# Mutational analysis of a nanobody designed against a Rap1a domain protein

The starting design was a 125-residue nanobody (VHH) that rested all three CDR loops on a largely acidic surface of its target, a Rap1a immunity protein domain-containing protein from Rhodobacterales. All structures and binding effects came from computation, not measurement.

Target sequence: MKLLAVLLCMTSAPLAAQTASGNEIAAACDHLDEADIRGGYCIGYIIGAWEGIKIGAFEALVVSGAKGTAEELDGMVNSILGICAPVSVERGQIVDIVIGYFEQNPAIRHLPARSLIREAMVESFPCK

Starting nanobody: EVQLVESGGGLVQPGGSLRLSCAASGVTFGIYRMGWFRQAPGKGREFVATHRSGATSERTNYADSVKGRFTISRDNAGNSVYLQMNSLRAEDTAVYYCLFSGRDYDDPGGLYEYWGQGTQVTVSS

The predicted pose of the binder on its target:
Amino acid sequence: MKLLAVLLCMTSAPLAAQTASGNEIAAACDHLDEADIRGGYCIGYIIGAWEGIKIGAFEALVVSGAKGTAEELDGMVNSILGICAPVSVERGQIVDIVIGYFEQNPAIRHLPARSLIREAMVESFPCK
Amino acid sequence: EVQLVESGGGLVQPGGSLRLSCAASGVTFGIYRMGWFRQAPGKGREFVATHRSGATSERTNYADSVKGRFTISRDNAGNSVYLQMNSLRAEDTAVYYCLFSGRDYDDPGGLYEYWGQGTQVTVSS
């Protein structure tokens, strides 16, 4: 097989993994006070990404045979992610934490937004 | 329910200072703009100052007539906004209203606005 054919196969895989950057989501979050869709996109993305991160870890636990109540499994998910948030934390707090993290960390906003959302939550609710 | 309560108005001599406060209670949504407007007798409501939240920068804007004399600020919790008014003039006499704008986390596509009841500022010798 020619080396060029191998390189073409390798380059086609990255197109399936495209995701929003922290810069893209932070730019949308600058429109929260405006009557346009970008403010809604900001809040919706942050909540959806956080819930998606938790659902992914939850499903991995269930497939591996973990048992418990919904609260017990949620606590296990948070511990695996490195996040020990009280059960009383509200979605509005999560949005505020993430927006503040974008503001305070301009040097890393080029990274995937979902990774920055996880890091913001780890920073705010560290285990131990 | 959402309530906005202004305070700090009163009678002051020209050249004097006042500090207005506006506190929100009953808020179950994110507040992303806070502002001050004023209405002099027989006139329409006019813009004074805004503070806007953002992920890349905070922004403040002032009406030209108050630049350099008035300063808008908010507390760290974001539920109160202040207007420091210095070098007051007779033309600053008005009822001052605060405005909060925000989004419901359960329906974030909509923008909501709430107005306070107003506080009287009178600049007179």

Numbering is sequential along each chain rather than by an antibody scheme, and residues belong to the binder unless assigned to the target.

Tyr32, Arg33, Arg52, Arg103 and Leu111 surrounded the target loop from Leu32 to Asp36. In CDR2, Ala55 and Thr56 hydrogen-bonded to target Asp30. In CDR3, Tyr105 and Asp106 met the target helix bearing Arg91 and Asp96, while Pro108 lay against target Ile43. Each step mutated the baseline, meaning the best design so far.

## Step 1: R103V+Y105H+L111W

Carrying R103V+Y105H+L111W, the binder formed a weaker predicted interaction than the baseline. Arg103 had hydrogen-bonded to the backbone of target His31, Leu32, Glu34 and Asp36, which a valine side chain cannot do. The variant had no reliable pose, however, and the other CDR3 mutations may have contributed.

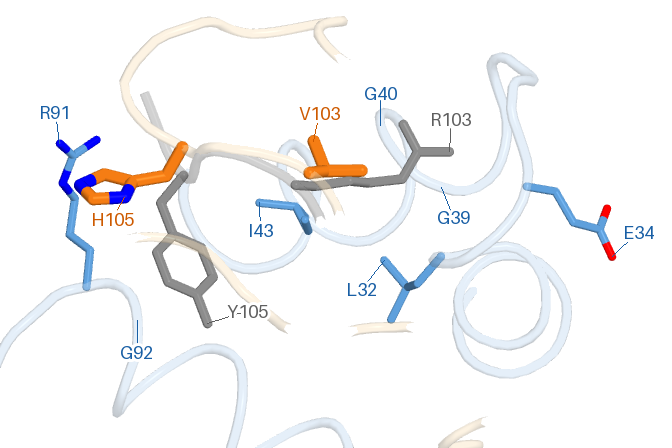
R103V and Y105H laid onto the earlier pose near target Leu32, Glu34 and Gly92, with old side chains gray, new ones orange and target residues blue. Throughout, dashed lines are the polar contacts of just the one model drawn; the text follows the consensus of the predictions, so the two can differ.

## Step 2: A55G+D106S

In silico, A55G+D106S lowered affinity for the target. Ala55 had rested on target Ala26, and Asp106 had formed a salt bridge with target Arg91. Losing the methyl group or the charge could have been responsible, but the new binding mode was uncertain.

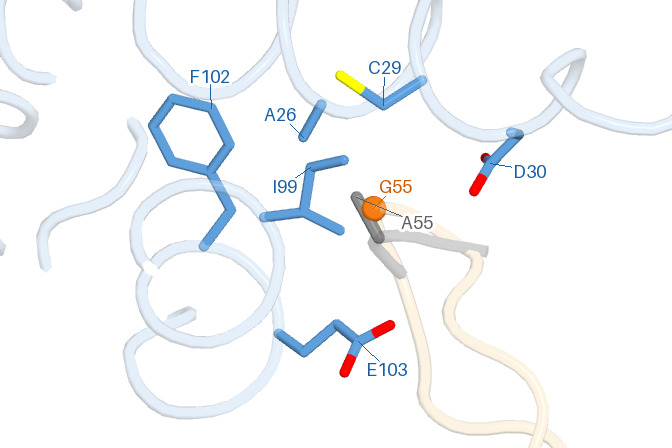
A55G beside target Ala26, Asp30 and Glu103.

## Step 3: R52K+R59S+Y105H

With R52K+R59S+Y105H, the predicted interaction was essentially unaffected, and the baseline stood. Lys52 preserved the salt bridges to target Asp33 and Glu34, suggesting that either cation could serve. His105 lost tyrosine's hydrogen bond to target Asp96 but added packing against target Ile43. Position 59 made no lasting contact before or after.

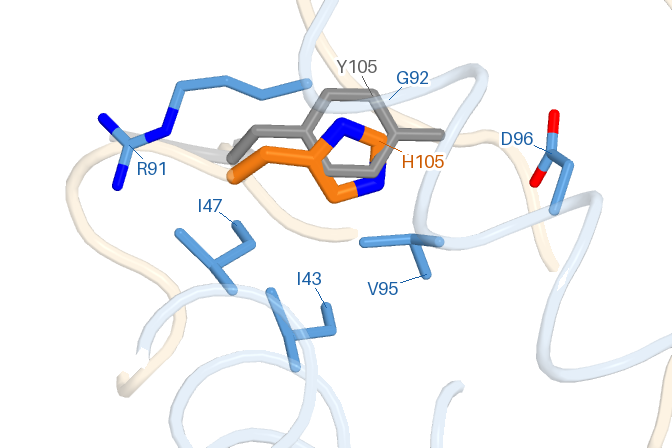
Y105H among target Ile43, Gly92, Val95 and Asp96.

## Step 4: Y32S+R52L+G54K

For Y32S+R52L+G54K, the computed verdict was an impaired binder, with no dependable placement. Ser32 lacked the CDR1 ring that had covered target Leu32 and Asp33, and Leu52 could not form salt bridges. Adding lysine at position 54, near acidic target residues, apparently did not compensate.

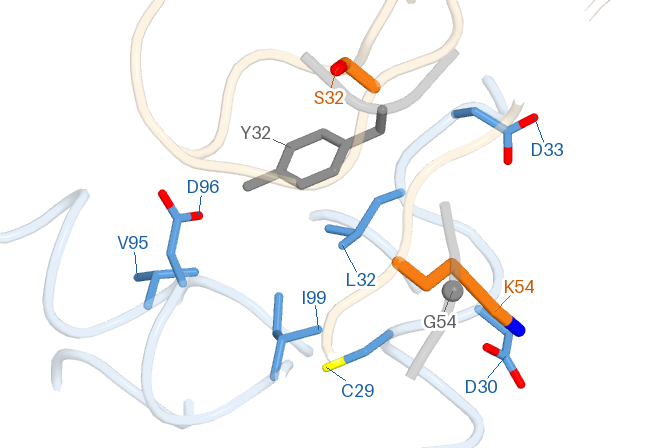
G54K and Y32S overlaid on the earlier pose near target Asp30, Leu32 and Asp33.

## Step 5: Y32M+A55K

The Y32M+A55K mutations compromised predicted affinity. Ala55 had sat against target Ala26, with its backbone bonded to target Asp30, Glu103 and Arg109. Lysine may have crowded this site, or methionine may have replaced the Tyr32 ring poorly; no trustworthy pose distinguished these explanations.

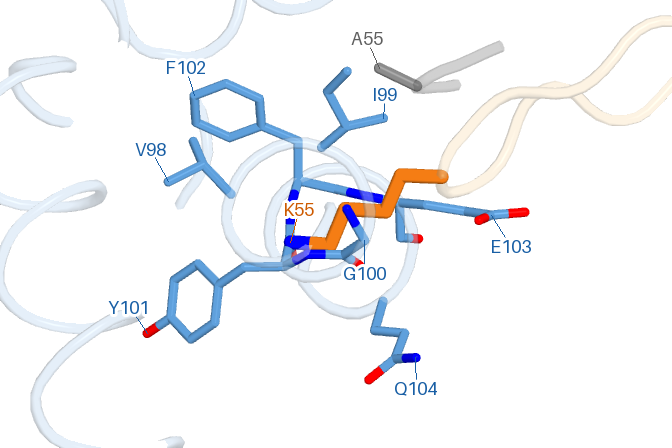
A55K overlaid on the earlier pose near target Ile99, Phe102 and Glu103.

## Step 6: D106S+G109F

The D106S+G109F variant was a better predicted binder than the baseline and replaced it. Gly109 had only grazed target Gly40, whereas Phe109 lay across target Ile43, Gly44 and Ile47. Ser106 exchanged the salt bridge with target Arg91 for a backbone hydrogen bond to target Glu90. Tyr32 gained a bond to target Asp96, although Arg103 lost some contacts. Covering a nonpolar helix face plausibly helped, but neither mutation was tested alone.

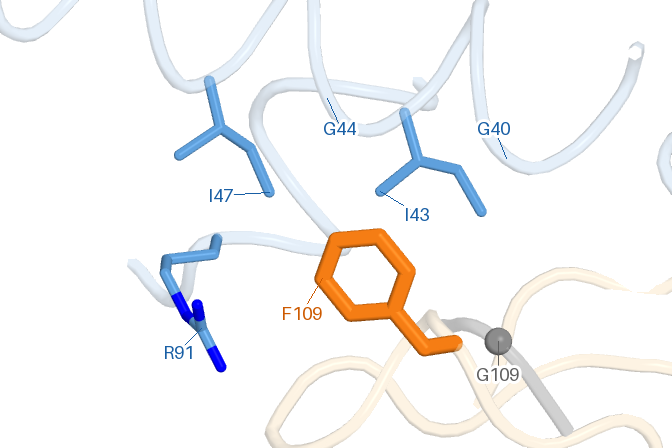
G109F near target Ile43, Gly44 and Ile47, with the old binder laid onto the new pose.

## Step 7: S57R+P108Y+L111H

Carrying S57R+P108Y+L111H, the binder formed a far weaker predicted interaction and could not be placed reliably. Pro108 had fitted against target Ile43 and Gly92, and Leu111 against target Asp33 to Ala35; Ser57 had been peripheral. Bulkier or more polar rings may have disrupted this CDR3 packing.

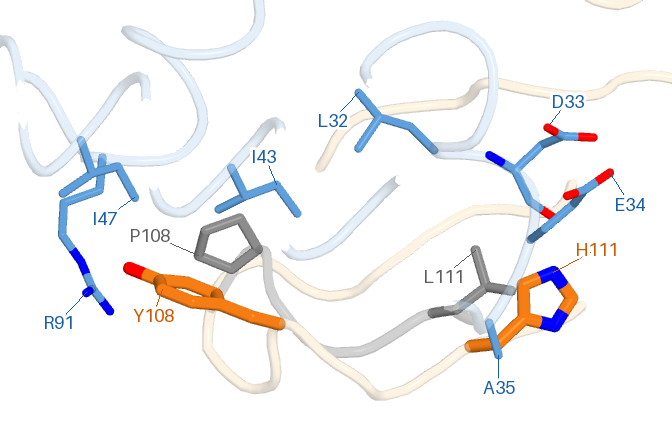
P108Y and L111H overlaid on the earlier pose near target Glu34, Ala35 and Ile43.

## Step 8: R103Q+D104I+S106K

In silico, R103Q+D104I+S106K sharply lowered affinity and left the pose unresolved. Arg103 had bonded to the backbone of target Leu32 and Glu34, a role that shorter, neutral glutamine might fill poorly. The mutations at Asp104, which had skimmed target Gly92, and Ser106, beside target Glu90, could also have mattered.

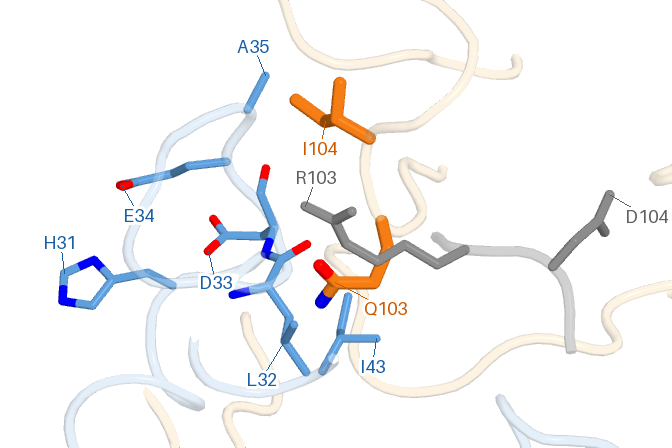
R103Q and D104I overlaid on the earlier pose near target Leu32, Glu34 and Ile43.

## Step 9: G54L+Y105H+G110L

With G54L+Y105H+G110L, the predicted interaction was favoured, and this variant became the baseline. His105 kept a backbone hydrogen bond to target Gly92 but shed tyrosine's other contacts, while Leu54 made only marginal contact and Leu110 none that persisted. These local contacts did not explain the gain. Elsewhere, Ala55 reached target Ile99, Phe109 reached target Gly40, and Glu58 no longer sat near the like-charged target Glu103.

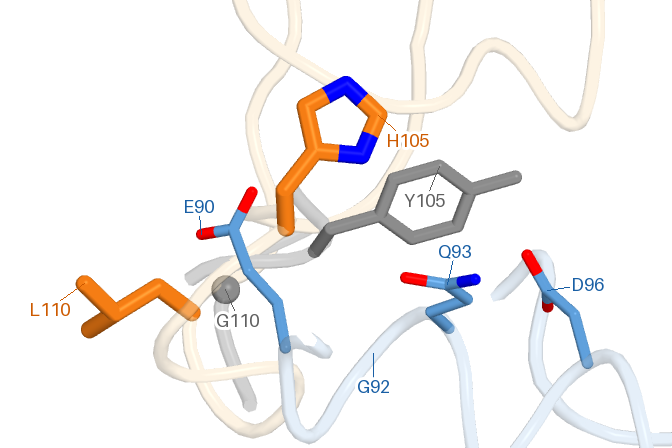
Y105H and G110L, shown with target Glu90, Gly92 and Asp96.

## Step 10: T56I+H105Y

For T56I+H105Y, the computed verdict was a severely impaired binder of uncertain orientation. In the baseline, Thr56 hydrogen-bonded to target Glu103 through both backbone and hydroxyl, and isoleucine lacks that hydroxyl. This loss was a plausible cause, although the return to Tyr105 beside target Gly92 was not assessed separately.

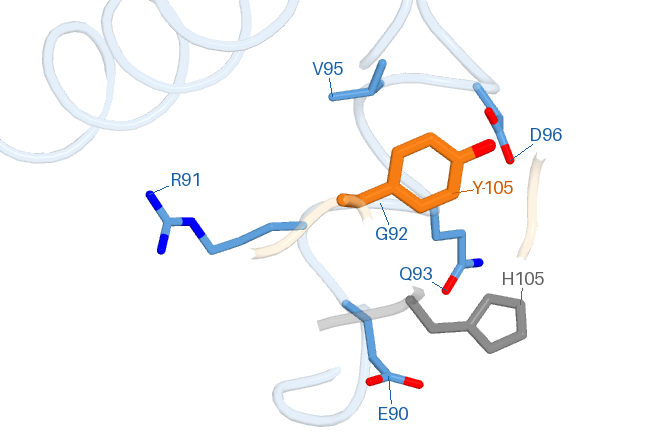
H105Y overlaid on the earlier pose near target Glu90, Gly92 and Asp96.

## Step 11: S106A+P108Y

The S106A+P108Y mutations greatly compromised predicted affinity. Ala106 lost serine's hydrogen bond to target Glu90. Tyr108 reached target Leu32 and Asp96, but the binder shifted and Tyr32 lost its contacts with both, as well as with target Asp33. The new ring appeared to compete with Tyr32 for that surface.

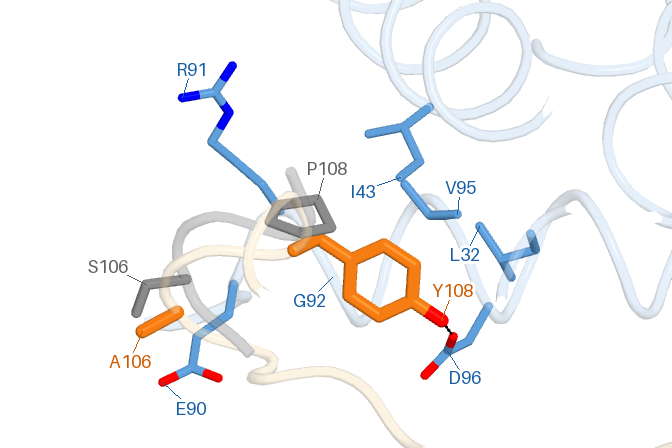
P108Y and S106A near target Leu32, Ile43, Glu90 and Asp96.

## Step 12: Y32K+R33H+S106D

The Y32K+R33H+S106D variant was a far worse predicted binder, without a credible pose. It removed the Tyr32 ring and the hydroxyl bonded to target Asp96, and Asp106 may have repelled target Glu90. Arg33 had only brushed target Asp33 in this baseline.

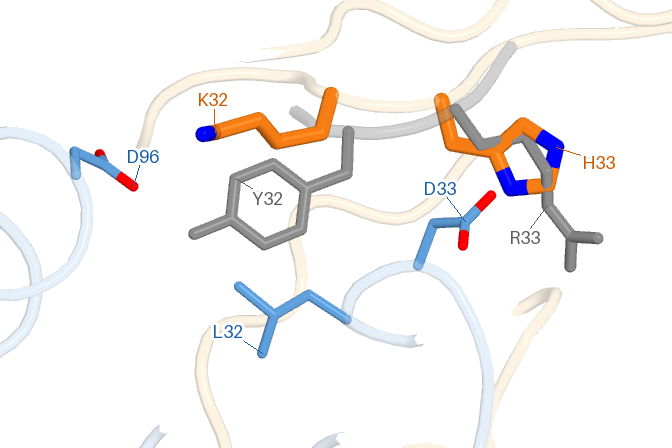
Y32K and R33H overlaid on the earlier pose near target Leu32, Asp33 and Asp96.

## Step 13: T56L+R103F+S106D

Carrying T56L+R103F+S106D, the binder formed a much weaker predicted interaction. The replaced side chains had all supplied hydrogen bonds: Thr56 to target Glu103, Arg103 to the target loop backbone, and Ser106 to target Glu90. Losing these donors probably hurt, although the new geometry was unreliable.

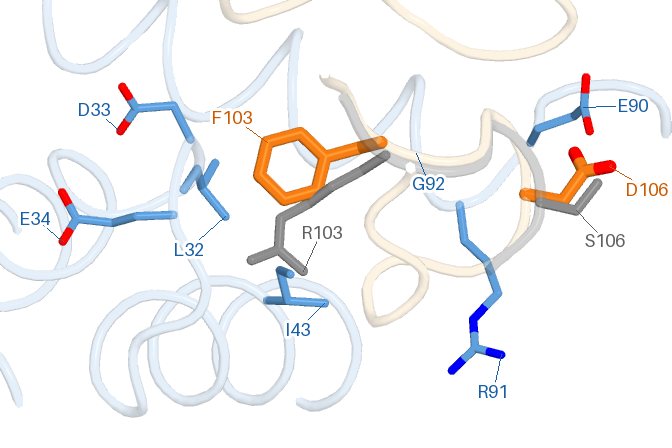
R103F and S106D overlaid on the earlier pose near target Leu32, Glu34 and Glu90.

## Step 14: S57E+R59H+R103N

In silico, S57E+R59H+R103N greatly lowered affinity. Asn103 still touched target Leu32 but lost arginine's backbone bonds and its contact with target Ile43. His59 gave up the salt bridge that Arg59 now made with target Asp30, and Glu57 traded a hydrogen bond to target Glu103 for a negative charge near that same aspartate. Each change could have contributed.

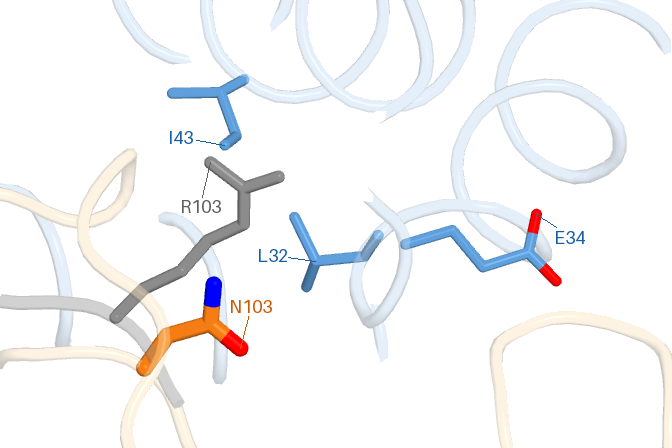
R103N beside target Leu32, Glu34 and Ile43.

## Step 15: Y32F+A55L+S106K

With Y32F+A55L+S106K, the predicted interaction was disfavoured. Leu55 extended its packing from target Ile99 to target Ala26, Phe102 and Glu103. However, Phe32 lost the hydrogen bond to target Asp96, and Lys106 merely rested against target Glu90. The broader packing apparently did not offset these polar losses.

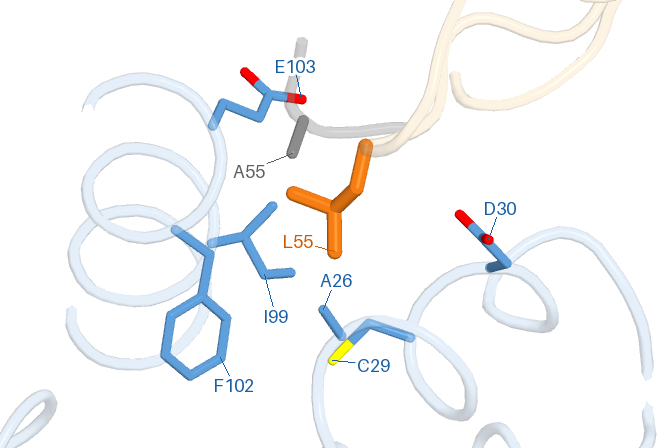
A55L near target Ala26, Ile99 and Phe102, with the old binder laid onto the new pose.

## Step 16: H105D+S106Q+P108H

For H105D+S106Q+P108H, the computed verdict was a strongly impaired binder with no settled placement. Pro108 had nestled against target Ile43, Ile47, Arg91 and Gly92, where histidine may have fitted badly. Asp105 also brought negative charge toward an acidic region, and Gln106 replaced the hydroxyl bonded to target Glu90.

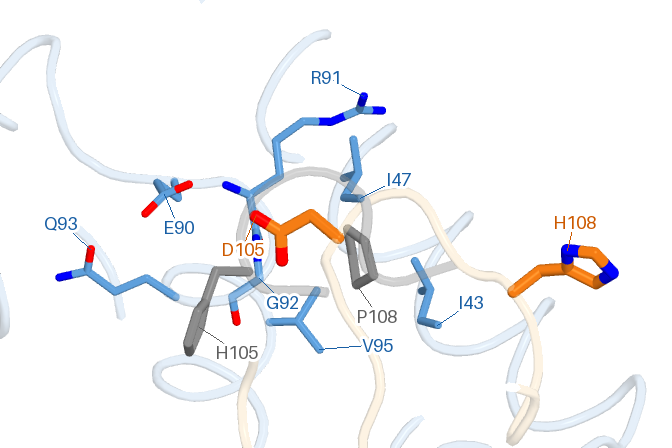
P108H and H105D overlaid on the earlier pose near target Ile43, Glu90 and Gly92.

## Step 17: R52K+S106Q+L111F

The R52K+S106Q+L111F mutations boosted predicted affinity and were retained. Phe111 covered target Asp33 as well as Glu34 and Ala35, and Ser101 gained a hydrogen bond to the target Asp33 backbone. Lys52 kept the salt bridge to target Asp33 but released target Asp30, while Gln106 leaned on target Glu90 without hydrogen bonding. A closer fit around the target loop may explain the combined gain.

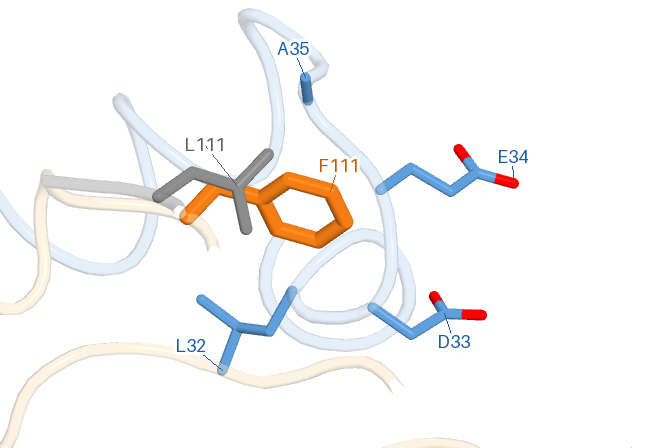
L111F beside target Asp33, Glu34 and Ala35.

## Final design and target preferences

The best design came from step 17 and differed from the start by R52K+G54L+Y105H+D106Q+G109F+G110L+L111F. It was predicted to bind far better than the starting nanobody, with moderate confidence in its interface.

Final nanobody: EVQLVESGGGLVQPGGSLRLSCAASGVTFGIYRMGWFRQAPGKGREFVATHKSLATSERTNYADSVKGRFTISRDNAGNSVYLQMNSLRAEDTAVYYCLFSGRDHQDPFLFYEYWGQGTQVTVSS

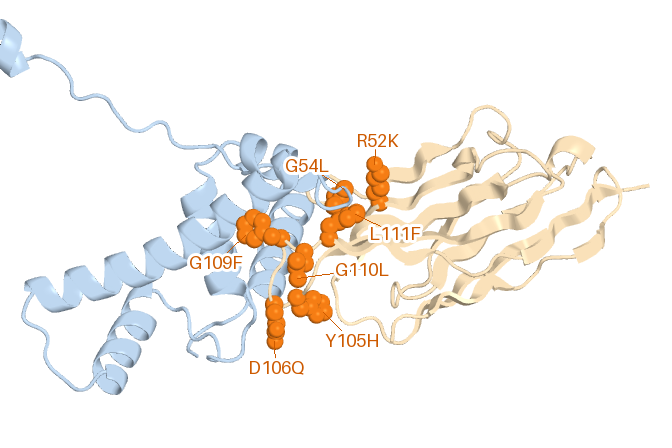
The final complex, with the target pale blue, the binder pale orange and side chains that differ from the start as orange spheres.

Because mutations were always combined, preferences at single positions remained inferences. The predictions favoured cations and hydrogen-bond donors around the acidic target segment from Asp30 to Glu34: Arg33 and lysine or arginine at 52 for target Asp33, Thr56 and Arg59 for target Asp30, and Arg103 for the loop backbone. They also favoured Tyr32 bridging target Leu32 and Asp96, a compact Pro108 with aromatic Phe109 on the target Ile43 patch, and Phe111 over the target loop. Near target Glu90 and Gly92, the better designs carried His105 and a neutral polar serine or glutamine at 106.

Every variant that replaced Tyr32, Ala55, Thr56, Arg103 or Pro108 fared worse. The predictions therefore argued against removing those donors, enlarging positions 55 or 108, or introducing acidic side chains at 57, 105 or 106 beside the target's own carboxylates.